User: The target is a bacterial GIY-YIG domain-containing protein: MIFLNNMNNFSWYVYIITNHTNSVLYTGITNDLERRIEEHTKGIIKSSFSKKYKLYKLIWMEEFNSPTEAIEVEKKIKGWKREKKISLIKTINPNFNNLFMSS

The starting nanobody, numbered sequentially along its chain, is: QWQLVESGGGLVQAGGSLRLSCTASGFHVGFRKMGWYRQTAGNEREWVAFITIAGRTNYADSVKGRFTISRDNAKNTVYLQMNSLKPEDTAVYYCAAKRSGTRDLSWGQGTPVTVSS

Predicted structure:
Amino acid sequence: MIFLNNMNNFSWYVYIITNHTNSVLYTGITNDLERRIEEHTKGIIKSSFSKKYKLYKLIWMEEFNSPTEAIEVEKKIKGWKREKKISLIKTINPNFNNLFMSS
Amino acid sequence: QWQLVESGGGLVQAGGSLRLSCTASGFHVGFRKMGWYRQTAGNEREWVAFITIAGRTNYADSVKGRFTISRDNAKNTVYLQMNSLKPEDTAVYYCAAKRSGTRDLSWGQGTPVTVSS
């Protein structure tokens, strides 16, 4: 009998961060979203693009049970024009709030 | 460091309603999958519902249409609204939080619910 446990799995996240003016968007992937966003906020991320534009504000994320699926989605979103990324973000965050801070 | 504290359990007549609360400390409920399990004496814990980071909800078949999971990020609290309660819903209800990078869950102490016929 296959044991069904809908929370006992590994999780992967695709996310979008931006600067304070929402002018630059960056798409990333991680298996530890809280730690990754803290790294962006503290400026200790290795990516020169996110450092250059001071990208820190988490404005969209989605959870996946499969790293393969998460990778495919990340690549797809990276290839989108800005308007399509904005449409996606608005499905869960129409006001572009920082989802990491949530307060 | 992580703590989950359930409340709102009690005795209720069949057909009645209860709202369970789970307040978290040491982490933000909005940054991980949160859920509810329940356990009757002599049995394994049974999954009831979860809510994802994005706010998507899923339910066990036995509770669909009767139970609703929700989240208030400002209060760092997750809720389980239980309607149309049946005696078979009698159990200790546990709040659960998904830990990053692992299959493991963090658990609260549980809150007992008794549904009388």

None of these binders has been made or assayed, and all structures and outcomes are predictions.

What does His28Arg do in the binder's CDR1?

Expert: It comes out ahead in the prediction and is carried forward. Histidine only grazes target Glu34, whereas the longer arginine lies against Glu34 and Phe100 and hydrogen-bonds to the Phe100 backbone. Nearby, binder Phe31 gains contact with target Leu33, and binder Lys33 with target Asn65.

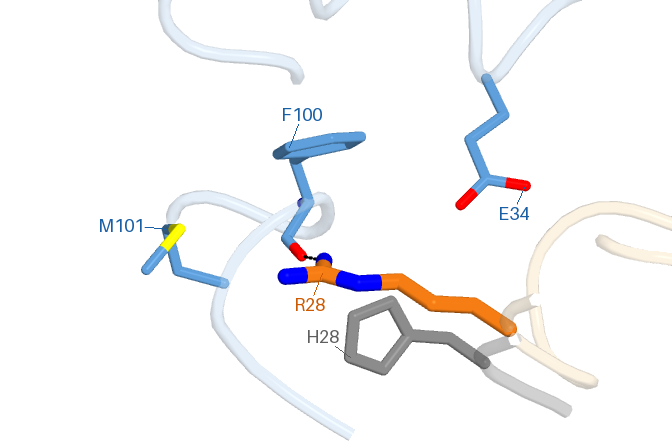
His28Arg is shown with the old side chain gray, the new one orange, and target Glu34, Phe100 and Met101 blue. These views use one predicted model apiece and draw its polar contacts as dashes; the text goes by what most predictions agree on, which may be fewer bonds.

User: What about Lys33Asn?

Expert: It ranks far worse than the best design so far. Lysine rests against target Met7, forms a salt bridge with Glu63 and hydrogen-bonds to Asn65. The mutant has no reliable binding pose, probably because short, neutral asparagine replaces neither the reach nor the charge.

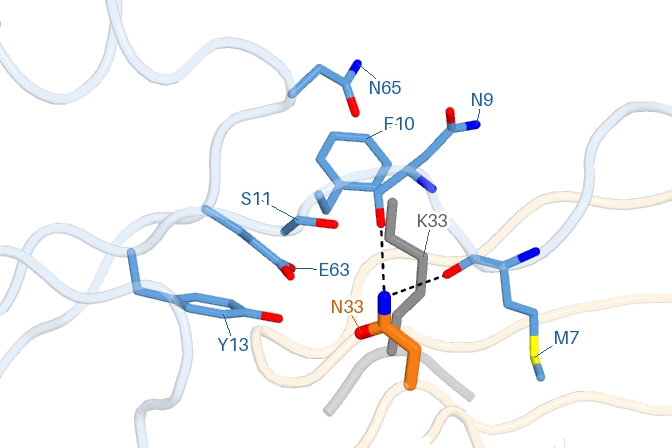
Lys33Asn is shown with target Met7, Glu63 and Asn65.

User: And Ala96Tyr/Gly101Leu in CDR3?

Expert: The pair is predicted to be strongly deleterious. Binder Ala96 touches target Met7, while Gly101 skims target Phe10 and Asn31. With both enlarged, no convincing complex emerges, and either could be causing crowding.

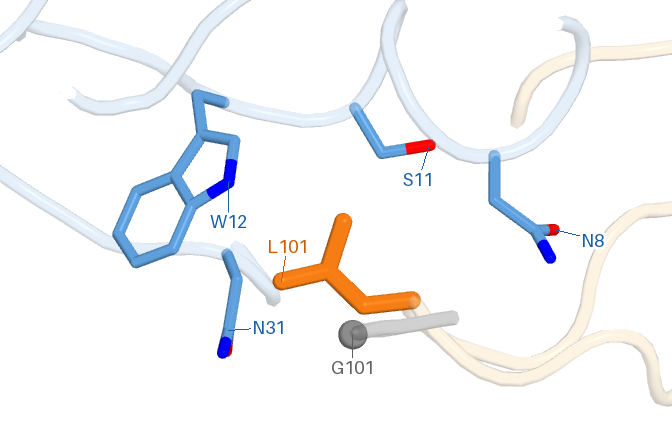
Gly101Leu is shown near target Asn8, Ser11, Trp12 and Asn31.

User: How does Gly101Asp fare?

Expert: It is predicted to be neutral and is not kept. Aspartate hydrogen-bonds to target Asn31, and binder Arg32 gains a salt bridge with target Asp32, but binder Ala96 loses target Met7. The exchange brings no evident net benefit.

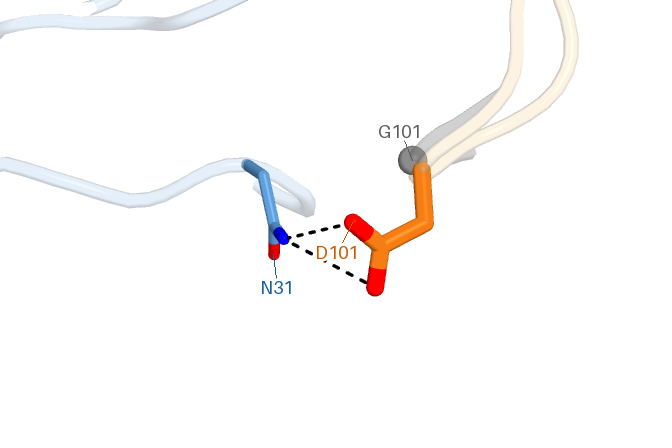
Gly101Asp is shown beside target Asn31.

User: What happens with Gly35Arg/Arg56Gln?

Expert: This mutant falls far behind in the prediction and cannot be placed with confidence. Glutamine removes the charge that CDR2 Arg56 pairs with target Glu62, while arginine adds bulk where Gly35 lies close to target Met7. Either mutation could be responsible.

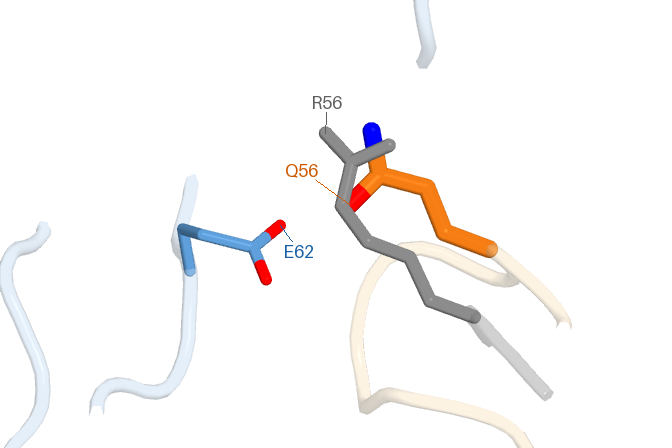
Arg56Gln is shown with target Glu62.

User: What does Arg103His change?

Expert: The modelled interaction gets weaker. This CDR3 arginine stretches along target Asn8, Asn9 and Phe10. Histidine keeps the hydrogen bond to the Asn8 backbone and the Phe10 contact, but seems too short to pack against the asparagines. Binder Arg28 also loses its packing against target Glu34.

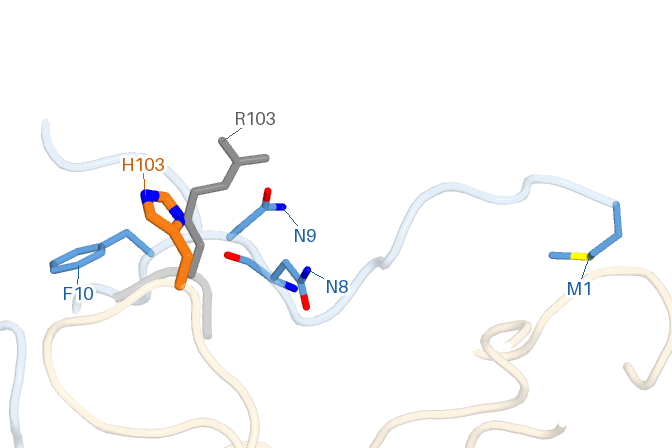
Arg103His is shown alongside target Asn8, Asn9 and Phe10.

User: And Ser100Tyr?

Expert: It is predicted to destabilize the complex severely. The small CDR3 serine sits against target Asp32 and hydrogen-bonds to it. Tyrosine also carries a hydroxyl, but yields no dependable pose, suggesting that its ring does not fit.

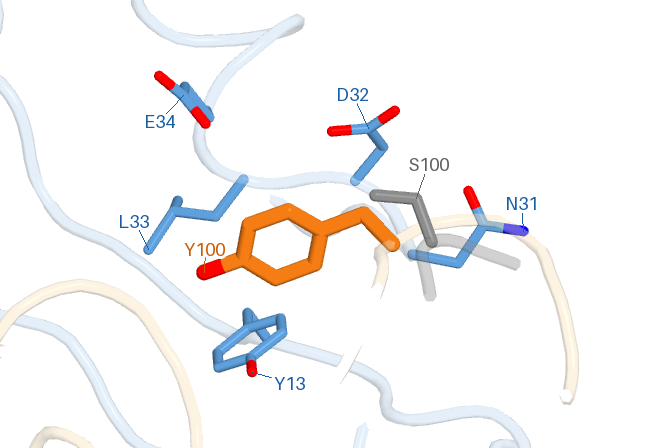
Ser100Tyr is shown among target Tyr13, Asn31, Asp32 and Leu33.

User: How about Gly101Ser?

Expert: It ranks about the same, so glycine stays. Like aspartate, serine hydrogen-bonds to target Asn31, while binder Ile53 loses packing against target Glu63. Position 101 appears to tolerate small polar side chains without profiting from them.

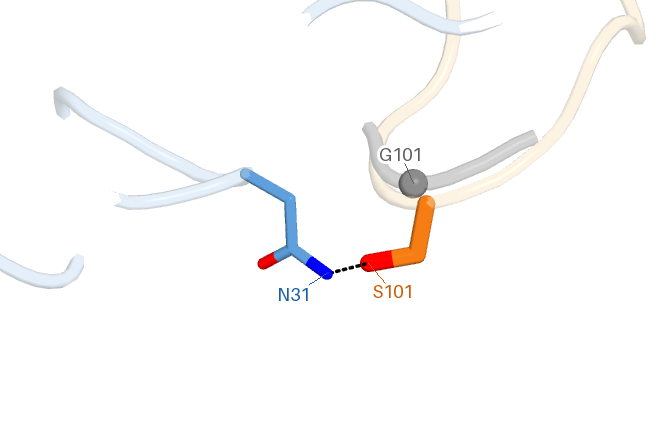
Gly101Ser is shown next to target Asn31.

User: What comes of Arg28Leu/Thr52His?

Expert: The mutant ranks far worse, and its placement is uncertain. Leucine's side chain cannot reproduce arginine's hydrogen bond to the target Phe100 backbone, and histidine puts a ring where CDR2 Thr52 meets target Glu63. Their effects cannot be separated here.

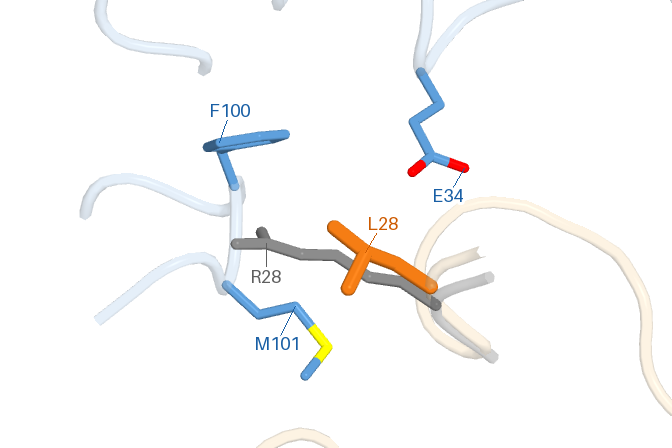
Arg28Leu is shown with target Glu34, Phe100 and Met101.

User: And Gly35Met/Arg103Ala?

Expert: It comes out far behind, with no trustworthy model of the complex. Alanine removes the side chain that follows the target loop from Asn8 to Phe10, and methionine may crowd target Met7. Both mutants that enlarge binder Gly35 fare badly, though each carries another mutation.

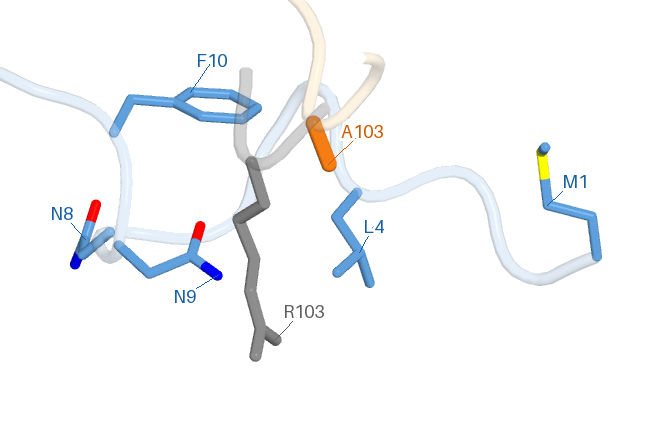
Arg103Ala is shown near target Asn8, Asn9 and Phe10.

User: How does Arg28Thr/Ile53Leu compare?

Expert: It ranks worse. Threonine makes no lasting contact, giving up target Glu34 and Phe100. In CDR2, Ile53 nestles against target Tyr13, Met61 and Glu63, with a backbone hydrogen bond to Glu63, while leucine retains only Met61. Hydrogen bonds from binder Lys33 and Ser100 also disappear, and new contacts from binder Trp47 and Lys98 apparently do not compensate.

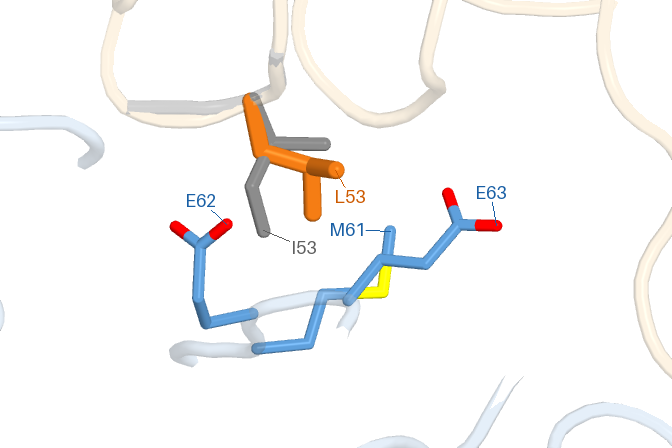
Ile53Leu is shown with target Met61, Glu62 and Glu63, the old binder overlaid on the new pose.

User: What about Arg32Tyr/Asn58Asp?

Expert: The pair comes out level in the prediction and is not adopted. Tyrosine trades arginine's salt bridge with target Glu34 for a hydrogen bond and packing, so that charge pairing looks dispensable. Binder position 58 stays peripheral, brushing target Asn6 instead of Asn5.

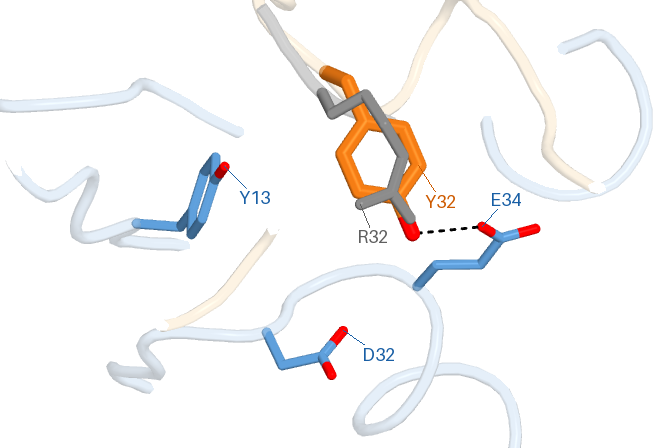
Arg32Tyr is shown with target Tyr13, Asp32 and Glu34.

User: And Arg28Thr/Lys98Ala?

Expert: This is predicted to be highly deleterious, leaving no well-defined pose. Besides removing binder Arg28, it deletes the CDR3 lysine that hydrogen-bonds to the target backbone at Met7 and Asn9. The other Arg28Thr mutant suffers less, hinting that Lys98 matters, although Lys98Ala is not isolated.

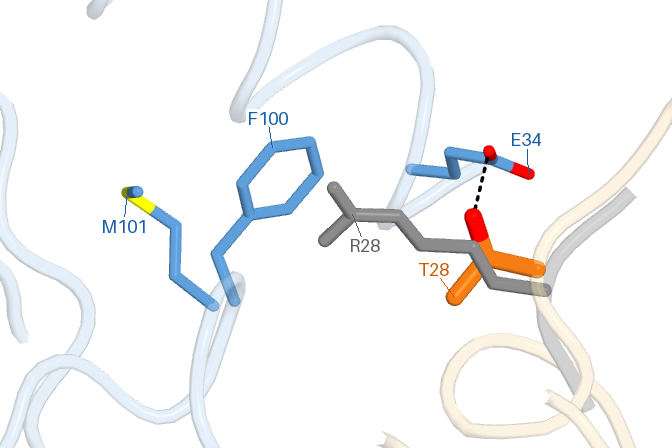
Arg28Thr is shown beside target Glu34, Phe100 and Met101.

User: What does Ala96Asn/Ser100Met do?

Expert: It ranks much worse and gives no credible docking arrangement. Asparagine brings a larger, polar group beside hydrophobic target Met7, while methionine replaces serine's hydrogen-bonding hydroxyl with bulk near target Asp32. Crowding at either site is plausible.

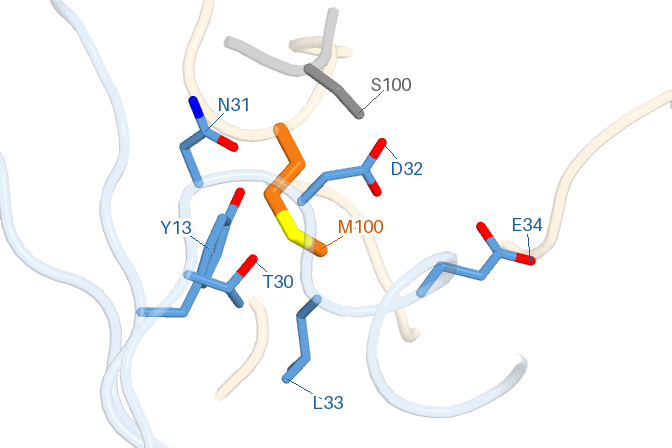
Ser100Met is shown near target Tyr13, Asn31 and Asp32, the mutant overlaid on the earlier design's pose.

User: How about Arg32His/Asn58Lys?

Expert: The modelled interaction gets stronger, and both mutations join Arg28 in the best design so far. Histidine replaces the salt bridge to target Glu34 with a hydrogen bond, and lysine only grazes target Asn6, which hardly explains the gain. It may be indirect: framework Tyr37 now hydrogen-bonds to target Asn5 and framework Trp47 reaches target Met7, although binder Ala96 loses Met7.

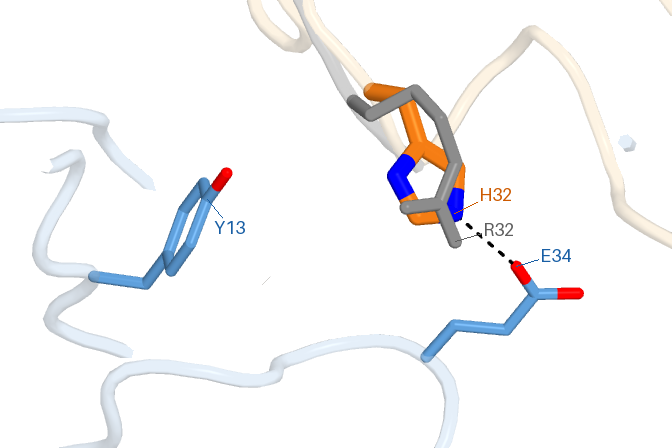
Arg32His is shown with target Tyr13 and Glu34.

User: What happens with Phe31Tyr?

Expert: It comes out far behind in the prediction. This CDR1 phenylalanine occupies a largely hydrophobic patch formed by target Leu33, Glu34, Leu58 and Phe100. Tyrosine touches only Phe100 and Met101, and binder Arg28 loses its hold on target Glu34 and Phe100. The patch probably cannot accommodate the hydroxyl, and added CDR3 contacts do not offset the loss.

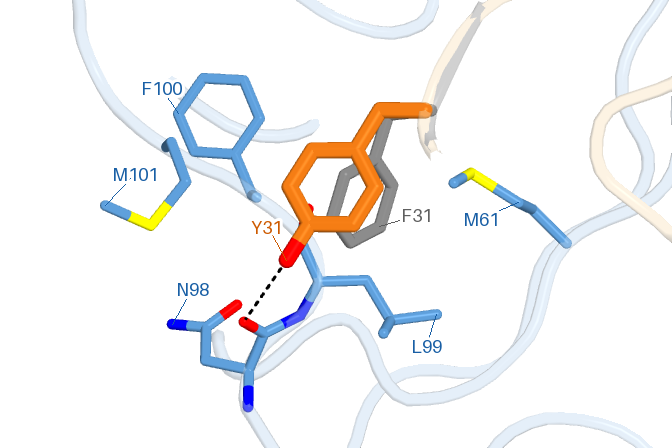
Phe31Tyr is shown near target Met61, Phe100 and Met101, the old binder overlaid on the new pose.

User: And Ile53Val/Ser100Pro?

Expert: The pair is predicted to stabilize the complex and is kept. Valine, beta-branched like isoleucine, preserves contact with target Tyr13 and Met61 and the backbone hydrogen bond to Glu63, though it no longer packs against Glu63. Proline stays against target Asp32 without serine's hydrogen bond, and binder Arg103 gains a backbone hydrogen bond to target Asn8. Proline may stiffen CDR3 in a suitable shape, but neither mutation can be credited alone.

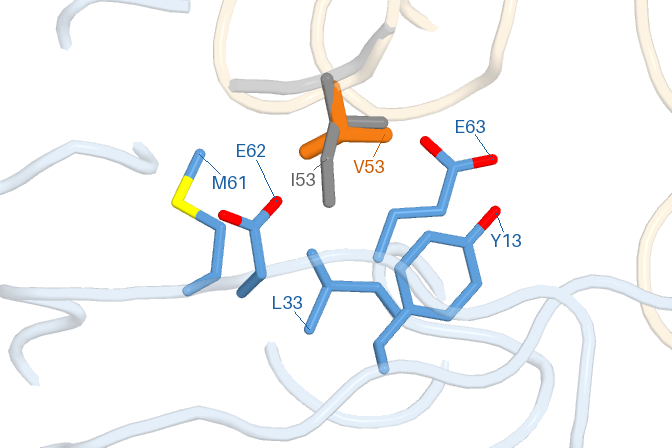
Ile53Val is shown among target Tyr13, Met61 and Glu63.

User: Which design ranks best overall?

Expert: His28Arg/Arg32His/Ile53Val/Asn58Lys/Ser100Pro, which ranks far better than the start and has an interface predicted with moderate confidence. Its sequence is: QWQLVESGGGLVQAGGSLRLSCTASGFRVGFHKMGWYRQTAGNEREWVAFITVAGRTKYADSVKGRFTISRDNAKNTVYLQMNSLKPEDTAVYYCAAKRPGTRDLSWGQGTPVTVSS

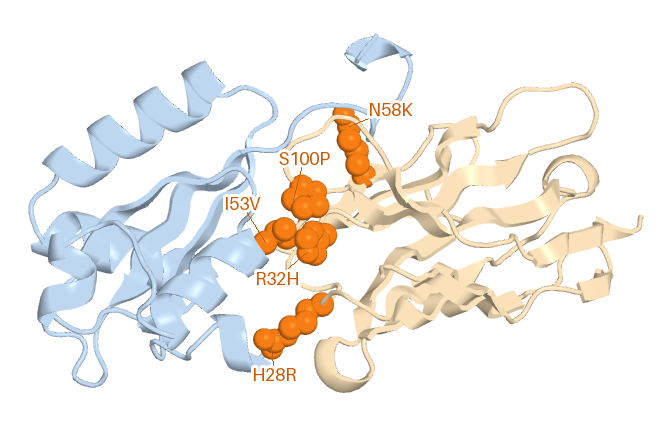
The final complex is shown with the target pale blue, the binder pale orange, and side chains that differ from the start as orange spheres.

User: What does this target want from a binder?

Expert: The predictions favor nonpolar contacts flanked by long, positively charged side chains. Binder Phe31 suits the patch around target Leu33 and Phe100, and valine or isoleucine at 53 suits target Tyr13 and Met61. The binder's aromatic Tyr37, Trp47 and Phe50 cover the target stretch from Asn5 to Met7.

Around these, binder Lys33 and Arg56 pair with target Glu63 and Glu62, Arg28 reaches the target Phe100 backbone, and Lys98 and Arg103 hold the target loop around Asn9. Single mutations support the choices at binder positions 28, 31, 33 and 103, while the case for 53, 56 and 98 rests on contacts and paired mutations.

Binder position 32 accepts several hydrogen-bonding partners for target Glu34, position 100 favors compact proline or serine, and 101 can remain glycine. The predictions argue against shortening the basic side chains at 28, 33 and 103, adding a hydroxyl to Phe31, or placing bulk at 100 and, less certainly, at 35 and 96.